Notes on a nanobody for a Maritalea fatty acid metabolism regulator

The starting design was a 122-residue nanobody (VHH), modelled with all three CDR loops against a largely helical face of the fatty acid metabolism regulator protein from Maritalea.

Target sequence: MPRPNMSAKRIPQILDAAMLVFARNGLQSARLEEVALAAGVSKATIYLYFKSKDDLIAALMKRFFEQNMDVLQHLRLTKGDFRTILTDWVDQTEEMLSENKIFVAIGLEFYSYAGRNEAARKMVHGFFVEFRCILTEMIEQALSTRGQSTAPASDIAFGLMSLFEGSNVLGALFNWDTKMYRQVQTNMGYLLDGAGL

Starting design: QVQLQESGGGLVQAGGSLRLSCAKSGRTYRGTAMGWFRQAPGKEREFVAAISWSGSRTNYADSVKGRFTILRDKGMNTAYLQMNSLEPEDTAVYYCAANYLSTMTEETVKFWGQGTQVTVSS

Every structure and outcome here was computed, and none was checked by experiment. Numbering runs sequentially along each chain and follows no antibody scheme.

In CDR1, Arg27 formed a salt bridge with target Asp16, Tyr29 lay among target Met19, Arg63, Phe64, Gln67 and Phe103, and Arg30 hydrogen-bonded to target Asn68 and Thr93. CDR2 gathered around target Glu95, touching it through Ser52, Trp53, Ser54, Ser56 and Arg57. In CDR3, Tyr100 rested on target Val71 and His74, Leu101 sat against target Leu75, Asp88 and Trp89, and Ser102 and Thr103 hydrogen-bonded to that aspartate.

Each variant was made from the best design so far, called the parent sequence, and replaced it only if predicted to be better. All swaps were in the binder.

1. The variant with Ser54 to Pro and Thr108 to Ser was modelled as a severely compromised binder. It could not be placed reliably on the target. In the parent sequence, Ser54 had hydrogen-bonded to target Glu95 and Thr108 had leaned on target Thr78. Proline removes a hydroxyl and restricts the backbone, while serine lacks threonine's methyl, so either swap could have hurt.

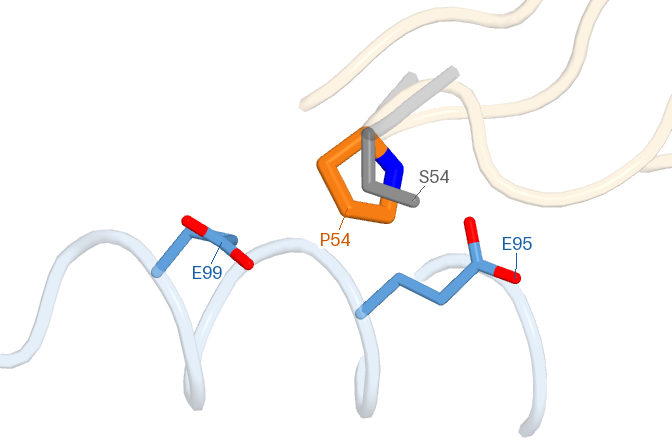
Ser54 to Pro laid onto the parent's pose near target Glu95 and Glu99, with the old side chain gray, the new one orange and target residues blue. The close-ups each come from a single predicted structure, whose polar contacts are dashed; the text goes by what most predictions agree on, which may be fewer bonds.

2. Tyr29 to Phe with Thr103 to Ser was predicted to lose a great deal of affinity. No dependable pose emerged. Both swaps were conservative, but they altered the ring lying against target Phe64 and a side chain bonded to target Asp88. The size of the loss went unexplained.

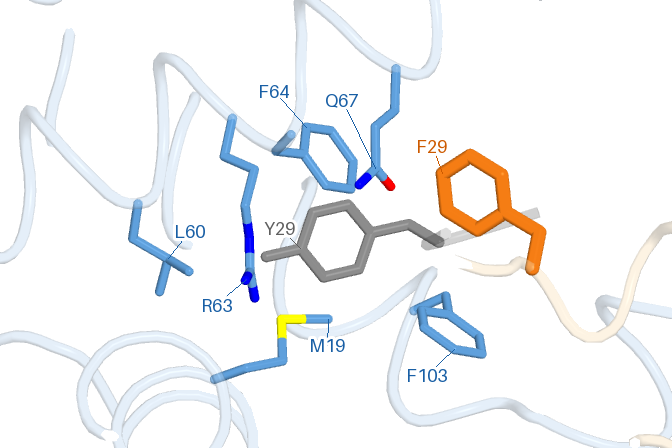
Tyr29 to Phe laid onto the parent's pose among target Met19, Phe64, Gln67 and Phe103.

3. If tested, Tyr29 to Pro with Leu101 to Ile was expected to come out behind the parent sequence. Its placement was uncertain. Proline probably could not cover the surface that tyrosine had, and isoleucine, which branches nearer the backbone, may have fitted less well against target Leu75 and Trp89.

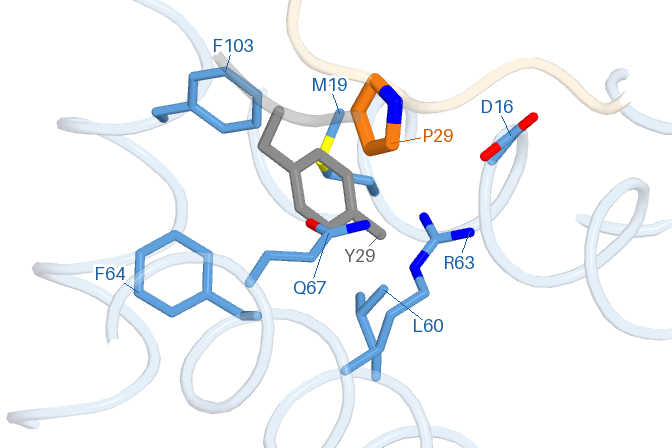
Tyr29 to Pro, with target Met19, Arg63, Phe64 and Gln67.

4. The variant with Tyr29 to Phe and Tyr100 to Gln behaved in the model as a weaker binder. It had no trustworthy pose. Binder Tyr100 had combined a hydrogen bond to target Asp70 with packing against target Val71 and His74. Glutamine can supply such a bond but has no ring, a possible cost that could not be separated from the other swap.

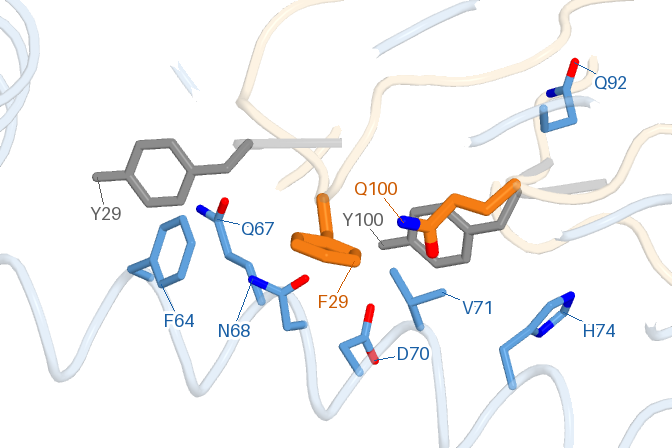
Tyr29 to Phe and Tyr100 to Gln laid onto the parent's pose, with target Phe64, Gln67, Asp70, Val71 and His74.

5. Arg30 to Ser with Phe111 to Ile was predicted to keep roughly the affinity of the parent sequence, which stayed in place. Arginine's bonds to target Asn68 and Thr93 disappeared, and serine only grazed target His74 and Gln92. Binder position 111 lost a faint contact with target Asp70. The nanobody took a different pose, which may have offset these losses.

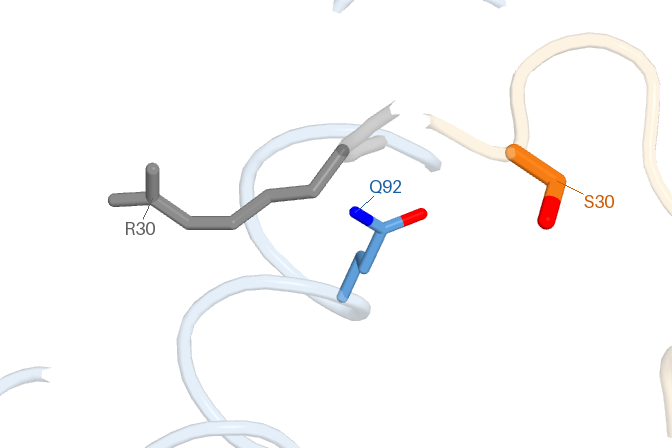
Arg30 to Ser near target Gln92, with the parent laid onto the variant's pose.

6. In a test, Tyr29 to Gly, Asn99 to Ser and Thr108 to Lys together would be expected to trail the parent sequence. The model offered no convincing arrangement. Glycine removed the ring that had met target Met19 and Phe64, and both other positions had hydrogen-bonded to target His74, so two loops may have been loosened at once.

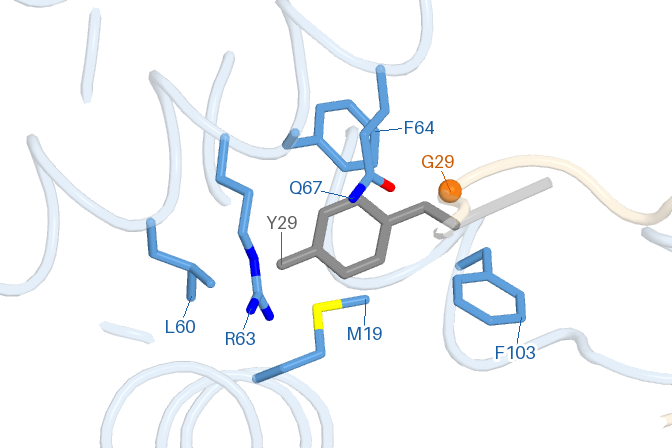
Tyr29 to Gly laid onto the parent's pose, with target Met19, Phe64, Gln67 and Phe103.

7. The variant with Trp53 to Tyr and Ser54 to Arg was modelled as a greatly improved binder and became the parent sequence. Tyrosine kept tryptophan's packing against target Glu95, Met96 and Glu99, adding a hydrogen bond to target Asn100 and backbone bonds to target Gln92 and Glu95. Serine had engaged only target Glu95, whereas arginine also formed a salt bridge with target Glu94, bonded to Ser98 and lay against Glu99. Binder Met76 met that last glutamate too. A long, positive side chain plausibly suited this acidic stretch, though neither swap was tried alone.

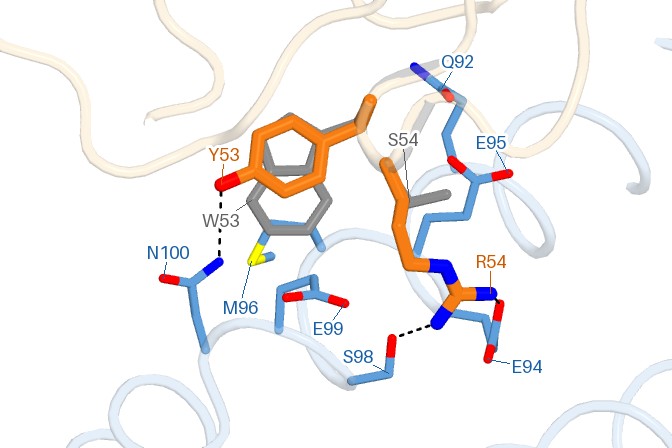
Trp53 to Tyr and Ser54 to Arg, with target Glu94, Glu95, Ser98, Glu99 and Asn100.

8. Tyr29 to Phe with Thr108 to Asn was predicted to lose affinity. Without its hydroxyl, the ring gave up the hydrogen bond to target Asn68 seen in the new parent, and traded target Met19 and Phe64 for Val71 and Phe103. Asparagine bonded to target Thr78, but the backbone bond to target His74 went. Binder Tyr53 also lost its bond to target Asn100, and binder Arg57 its salt bridge with target Glu95.

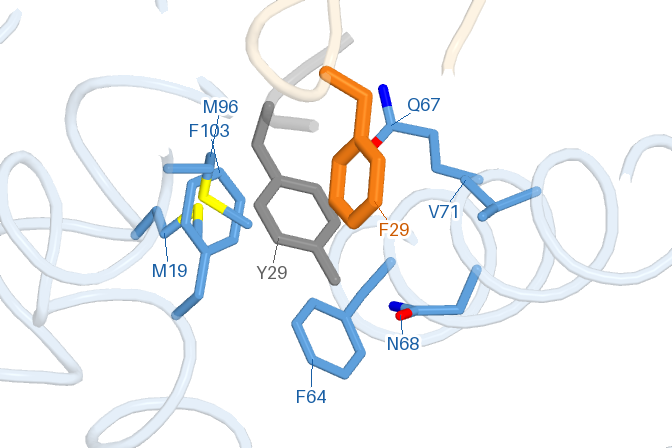
Tyr29 to Phe, with target Met19, Phe64, Asn68, Val71 and Phe103.

9. If tested, Thr103 to Asn with Thr108 to Asn was expected to fall behind the parent sequence. The local contacts did not show why, since Asn103 bonded to target Asp88 and Gln92, and Asn108 to target His74 and Thr78. The cost may have lain in CDR2, where, despite some new bonds, Tyr53 lost those to target Gln92 and Asn100, and Arg54 the one to target Ser98.

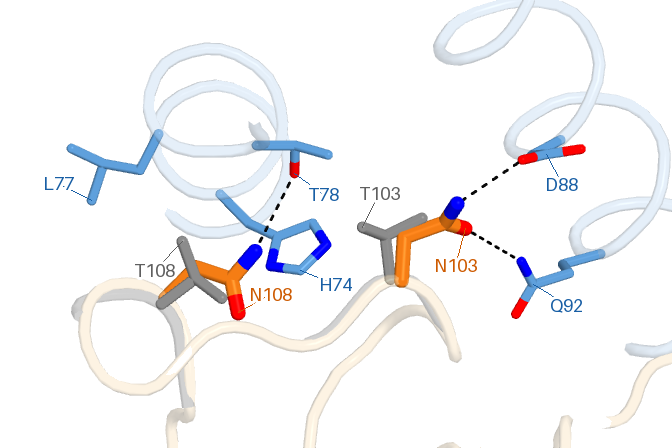
Thr103 to Asn and Thr108 to Asn near target His74, Thr78, Asp88 and Gln92, with the parent laid onto the variant's pose.

10. The variant with Tyr53 to Phe, Leu101 to Phe and Ser102 to Tyr was computed to be a much poorer binder. Phe53 retained only a backbone bond to target Glu95. Phe101 still met target Leu75 and Trp89 but left Thr78 and Asp88, and Tyr102 lost serine's bonds to that aspartate. Two new adjacent rings may have been too bulky for CDR3 to seat as before.

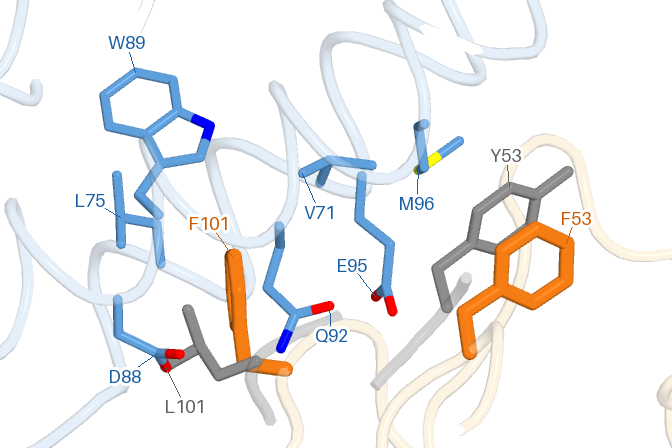
Leu101 to Phe and Tyr53 to Phe, with target Leu75, Asp88, Trp89 and Glu95.

11. Ala33 to Ser, Tyr53 to Leu and Thr103 to Ser were together predicted to lower affinity. Binder position 33 only brushed target Gln92 before and after. Leucine kept contact with target Glu95 and Met96 but missed Glu99 and Asn100, probably because it is shorter and nonpolar. Ser103 held target Asp88 by a backbone bond alone, where threonine had also used its side chain.

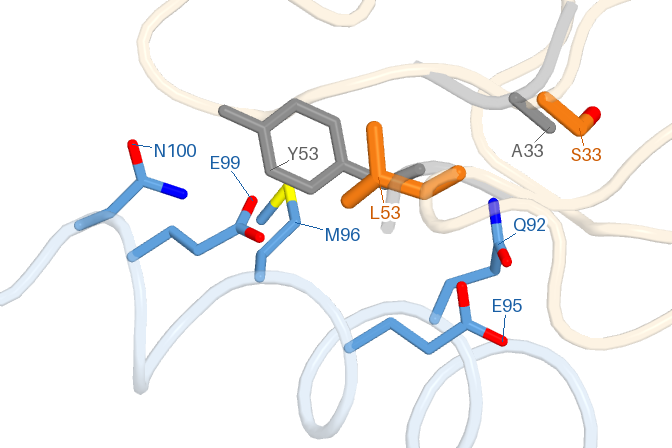
Tyr53 to Leu and Ala33 to Ser, with target Gln92, Glu95, Met96 and Asn100.

12. In a test, Ser52 to Arg, Gly55 to Asn and Thr108 to Leu together would be expected to finish far behind the parent sequence. No reliable pose was found. Larger residues may have crowded the CDR2 turn beside target Glu95, and leucine put a purely hydrophobic side chain where threonine had met target Thr78.

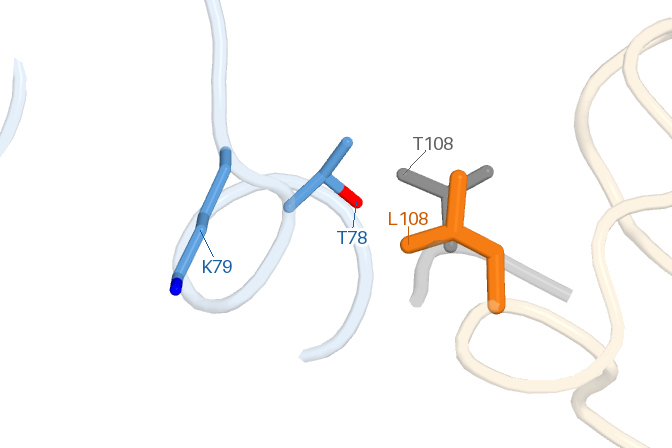
Thr108 to Leu, with target Thr78 and Lys79.

13. The variant with Arg30 to Tyr, Ser52 to Lys and Arg57 to Lys was modelled as about equivalent to the parent sequence and was not kept. Tyrosine took over arginine's packing against target Val71 and Met96 and bonded to target Asn68. Lys52 formed salt bridges with target Asp91 and Glu95, while position 57 lost its bridge to the latter. The charge pairing seemed simply to have moved along the loop.

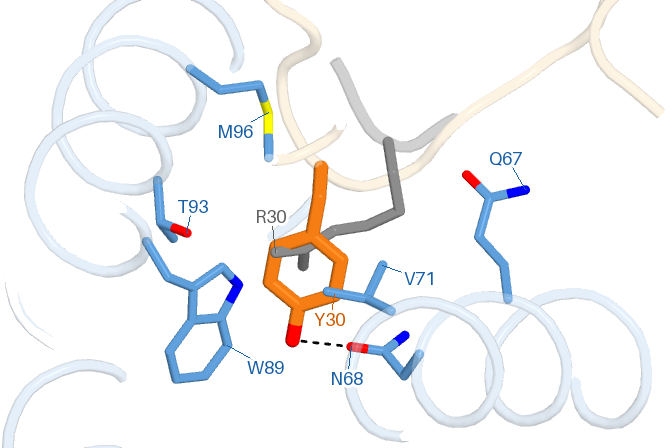
Arg30 to Tyr, with target Asn68, Val71, Thr93 and Met96.

14. Gly55 to His with Ser102 to Leu was predicted to weaken binding. Histidine found no lasting partner. Leucine kept the backbone bond to target Asp88 but lost serine's side-chain bond there and its contact with target Gln92. Binder Tyr53 also let go of target Glu99 and Asn100, perhaps because the CDR2 turn relied on glycine's flexibility.

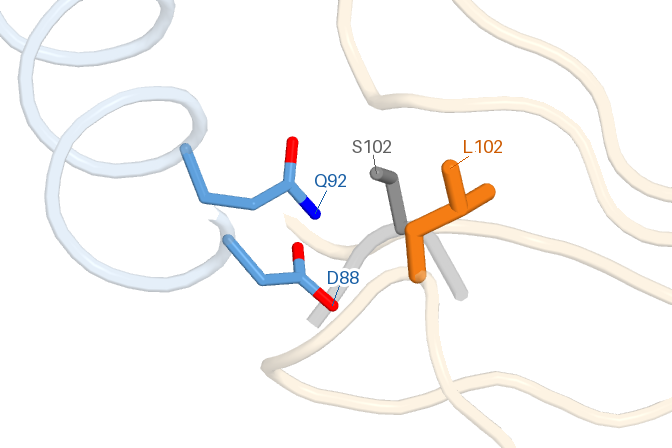
Ser102 to Leu, with target Asp88 and Gln92.

15. If tested, Thr28 to His with Tyr53 to Met was expected to come out behind the parent sequence. Histidine made fuller contact with target Gln67 than threonine had. Methionine, like leucine before it, reached target Glu95 and Met96 but not Glu99 or Asn100, again suggesting that hydrophobic bulk alone did not replace tyrosine.

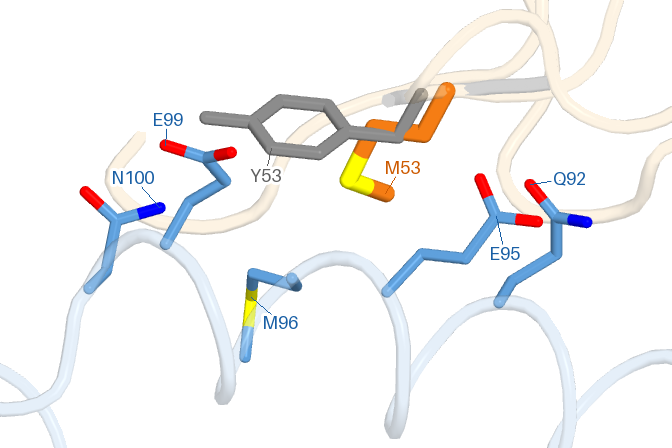
Tyr53 to Met, with target Glu95, Met96, Glu99 and Asn100.

16. The variant with Arg57 to Lys and Thr108 to Asn behaved in the model as an improved binder, and both swaps entered the parent sequence. The salt bridge from binder position 57 moved from target Glu95, which had several other partners, to target Asp91. Asn108 preserved threonine's contacts with target His74 and Thr78 and added a bond to the backbone of target Lys79. Both swaps had appeared in discarded variants without these new contacts, so their value probably depended on context.

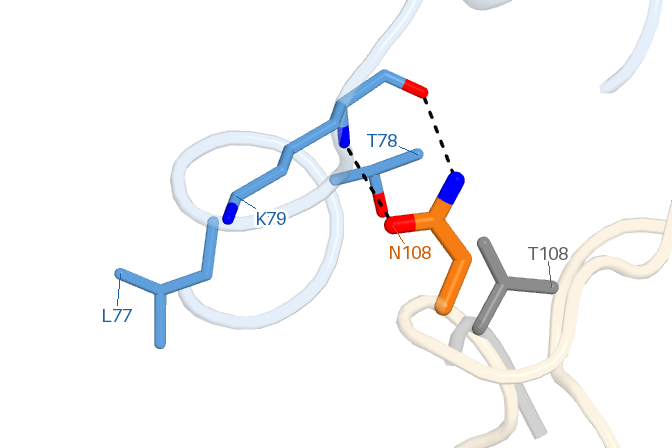
Thr108 to Asn, with target Leu77, Thr78 and Lys79.

17. Arg27 to Pro, Ser102 to Leu and Thr103 to Asn were together predicted to gain affinity, and all were carried forward. Proline gave up the salt bridge with target Asp16, and binder positions 102 and 103 kept only their backbone bonds to target Asp88. Binder Glu107 newly met target Lys79, while binder Tyr29 left target Met19 and Phe103. These changes, mostly losses, did not explain the gain, though proline may have stiffened CDR1 usefully.

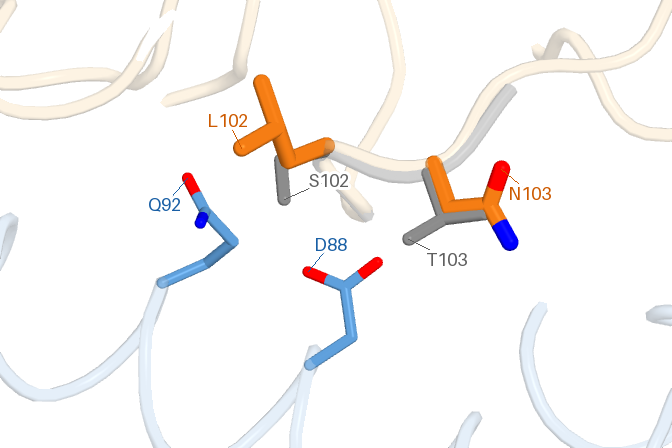
Ser102 to Leu and Thr103 to Asn, with target Asp88 and Gln92.

18. In a test, Asn99 to Asp, Leu102 to Ile and Asn108 to Gln together would be expected to fall far behind the parent sequence. Asp99 still bonded to target His74, and Ile102 to target Asp88, but the longer glutamine lost hold of target Lys79. In CDR2, Tyr53 lost its bond to target Asn100 and Arg54 its links to target Glu94 and Ser98, suggesting that the disturbance had spread across the interface.

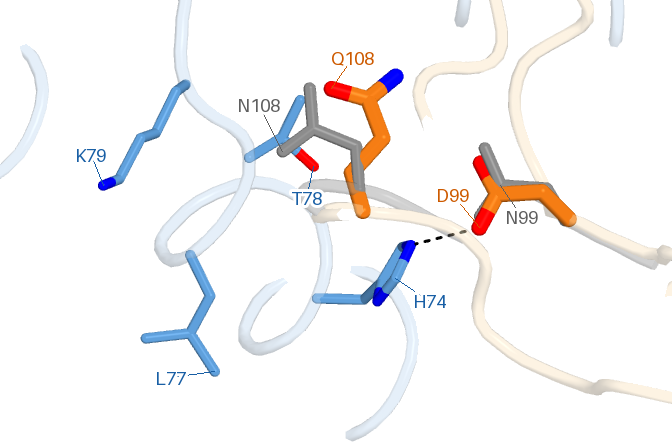
Asn108 to Gln and Asn99 to Asp, with target His74, Leu77, Thr78 and Lys79.

The best design overall was variant 17, predicted to bind far better than the start and modelled with a confident interface. It carried Arg27 to Pro, Trp53 to Tyr, Ser54 to Arg, Arg57 to Lys, Ser102 to Leu, Thr103 to Asn and Thr108 to Asn.

Final sequence: QVQLQESGGGLVQAGGSLRLSCAKSGPTYRGTAMGWFRQAPGKEREFVAAISYRGSKTNYADSVKGRFTILRDKGMNTAYLQMNSLEPEDTAVYYCAANYLLNMTEENVKFWGQGTQVTVSS

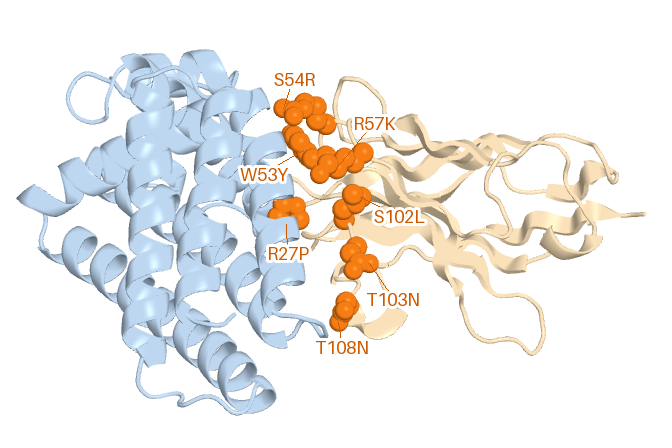
The whole final complex, with the target pale blue, the binder pale orange and side chains that differ from the start as orange spheres.

Because swaps always came in groups, preferences at single positions remained inferences. Against the target's acidic helix, the predictions favored long, positive side chains in CDR2, with Arg54 facing target Glu94 and Lys57 facing target Asp91, while small, polar Ser52 and Ser56 bonded to target Glu95. At binder position 53 they favored tyrosine, whose ring could cover target Met96 and Glu99 while its hydroxyl reached Asn100.

In CDR3, the favored design kept aromatic Tyr100 on target Val71 and His74, aliphatic Leu101 against target Leu75 and Trp89, and Lys110 paired with target Asp70. The short amides Asn99 and Asn108 bonded to target His74 and Lys79, respectively. Binder positions 102 and 103 appeared to need their backbone bonds to target Asp88 more than their hydroxyls. In CDR1, Arg27 and Arg30 seemed replaceable, but every variant that changed Tyr29 fared worse.

The predictions therefore argued against replacing binder Tyr29, Tyr53 or Gly55, putting proline at position 54, crowding positions 101 and 102 with rings, or making swaps elsewhere that loosen CDR2 from target Glu94, Ser98 and Asn100.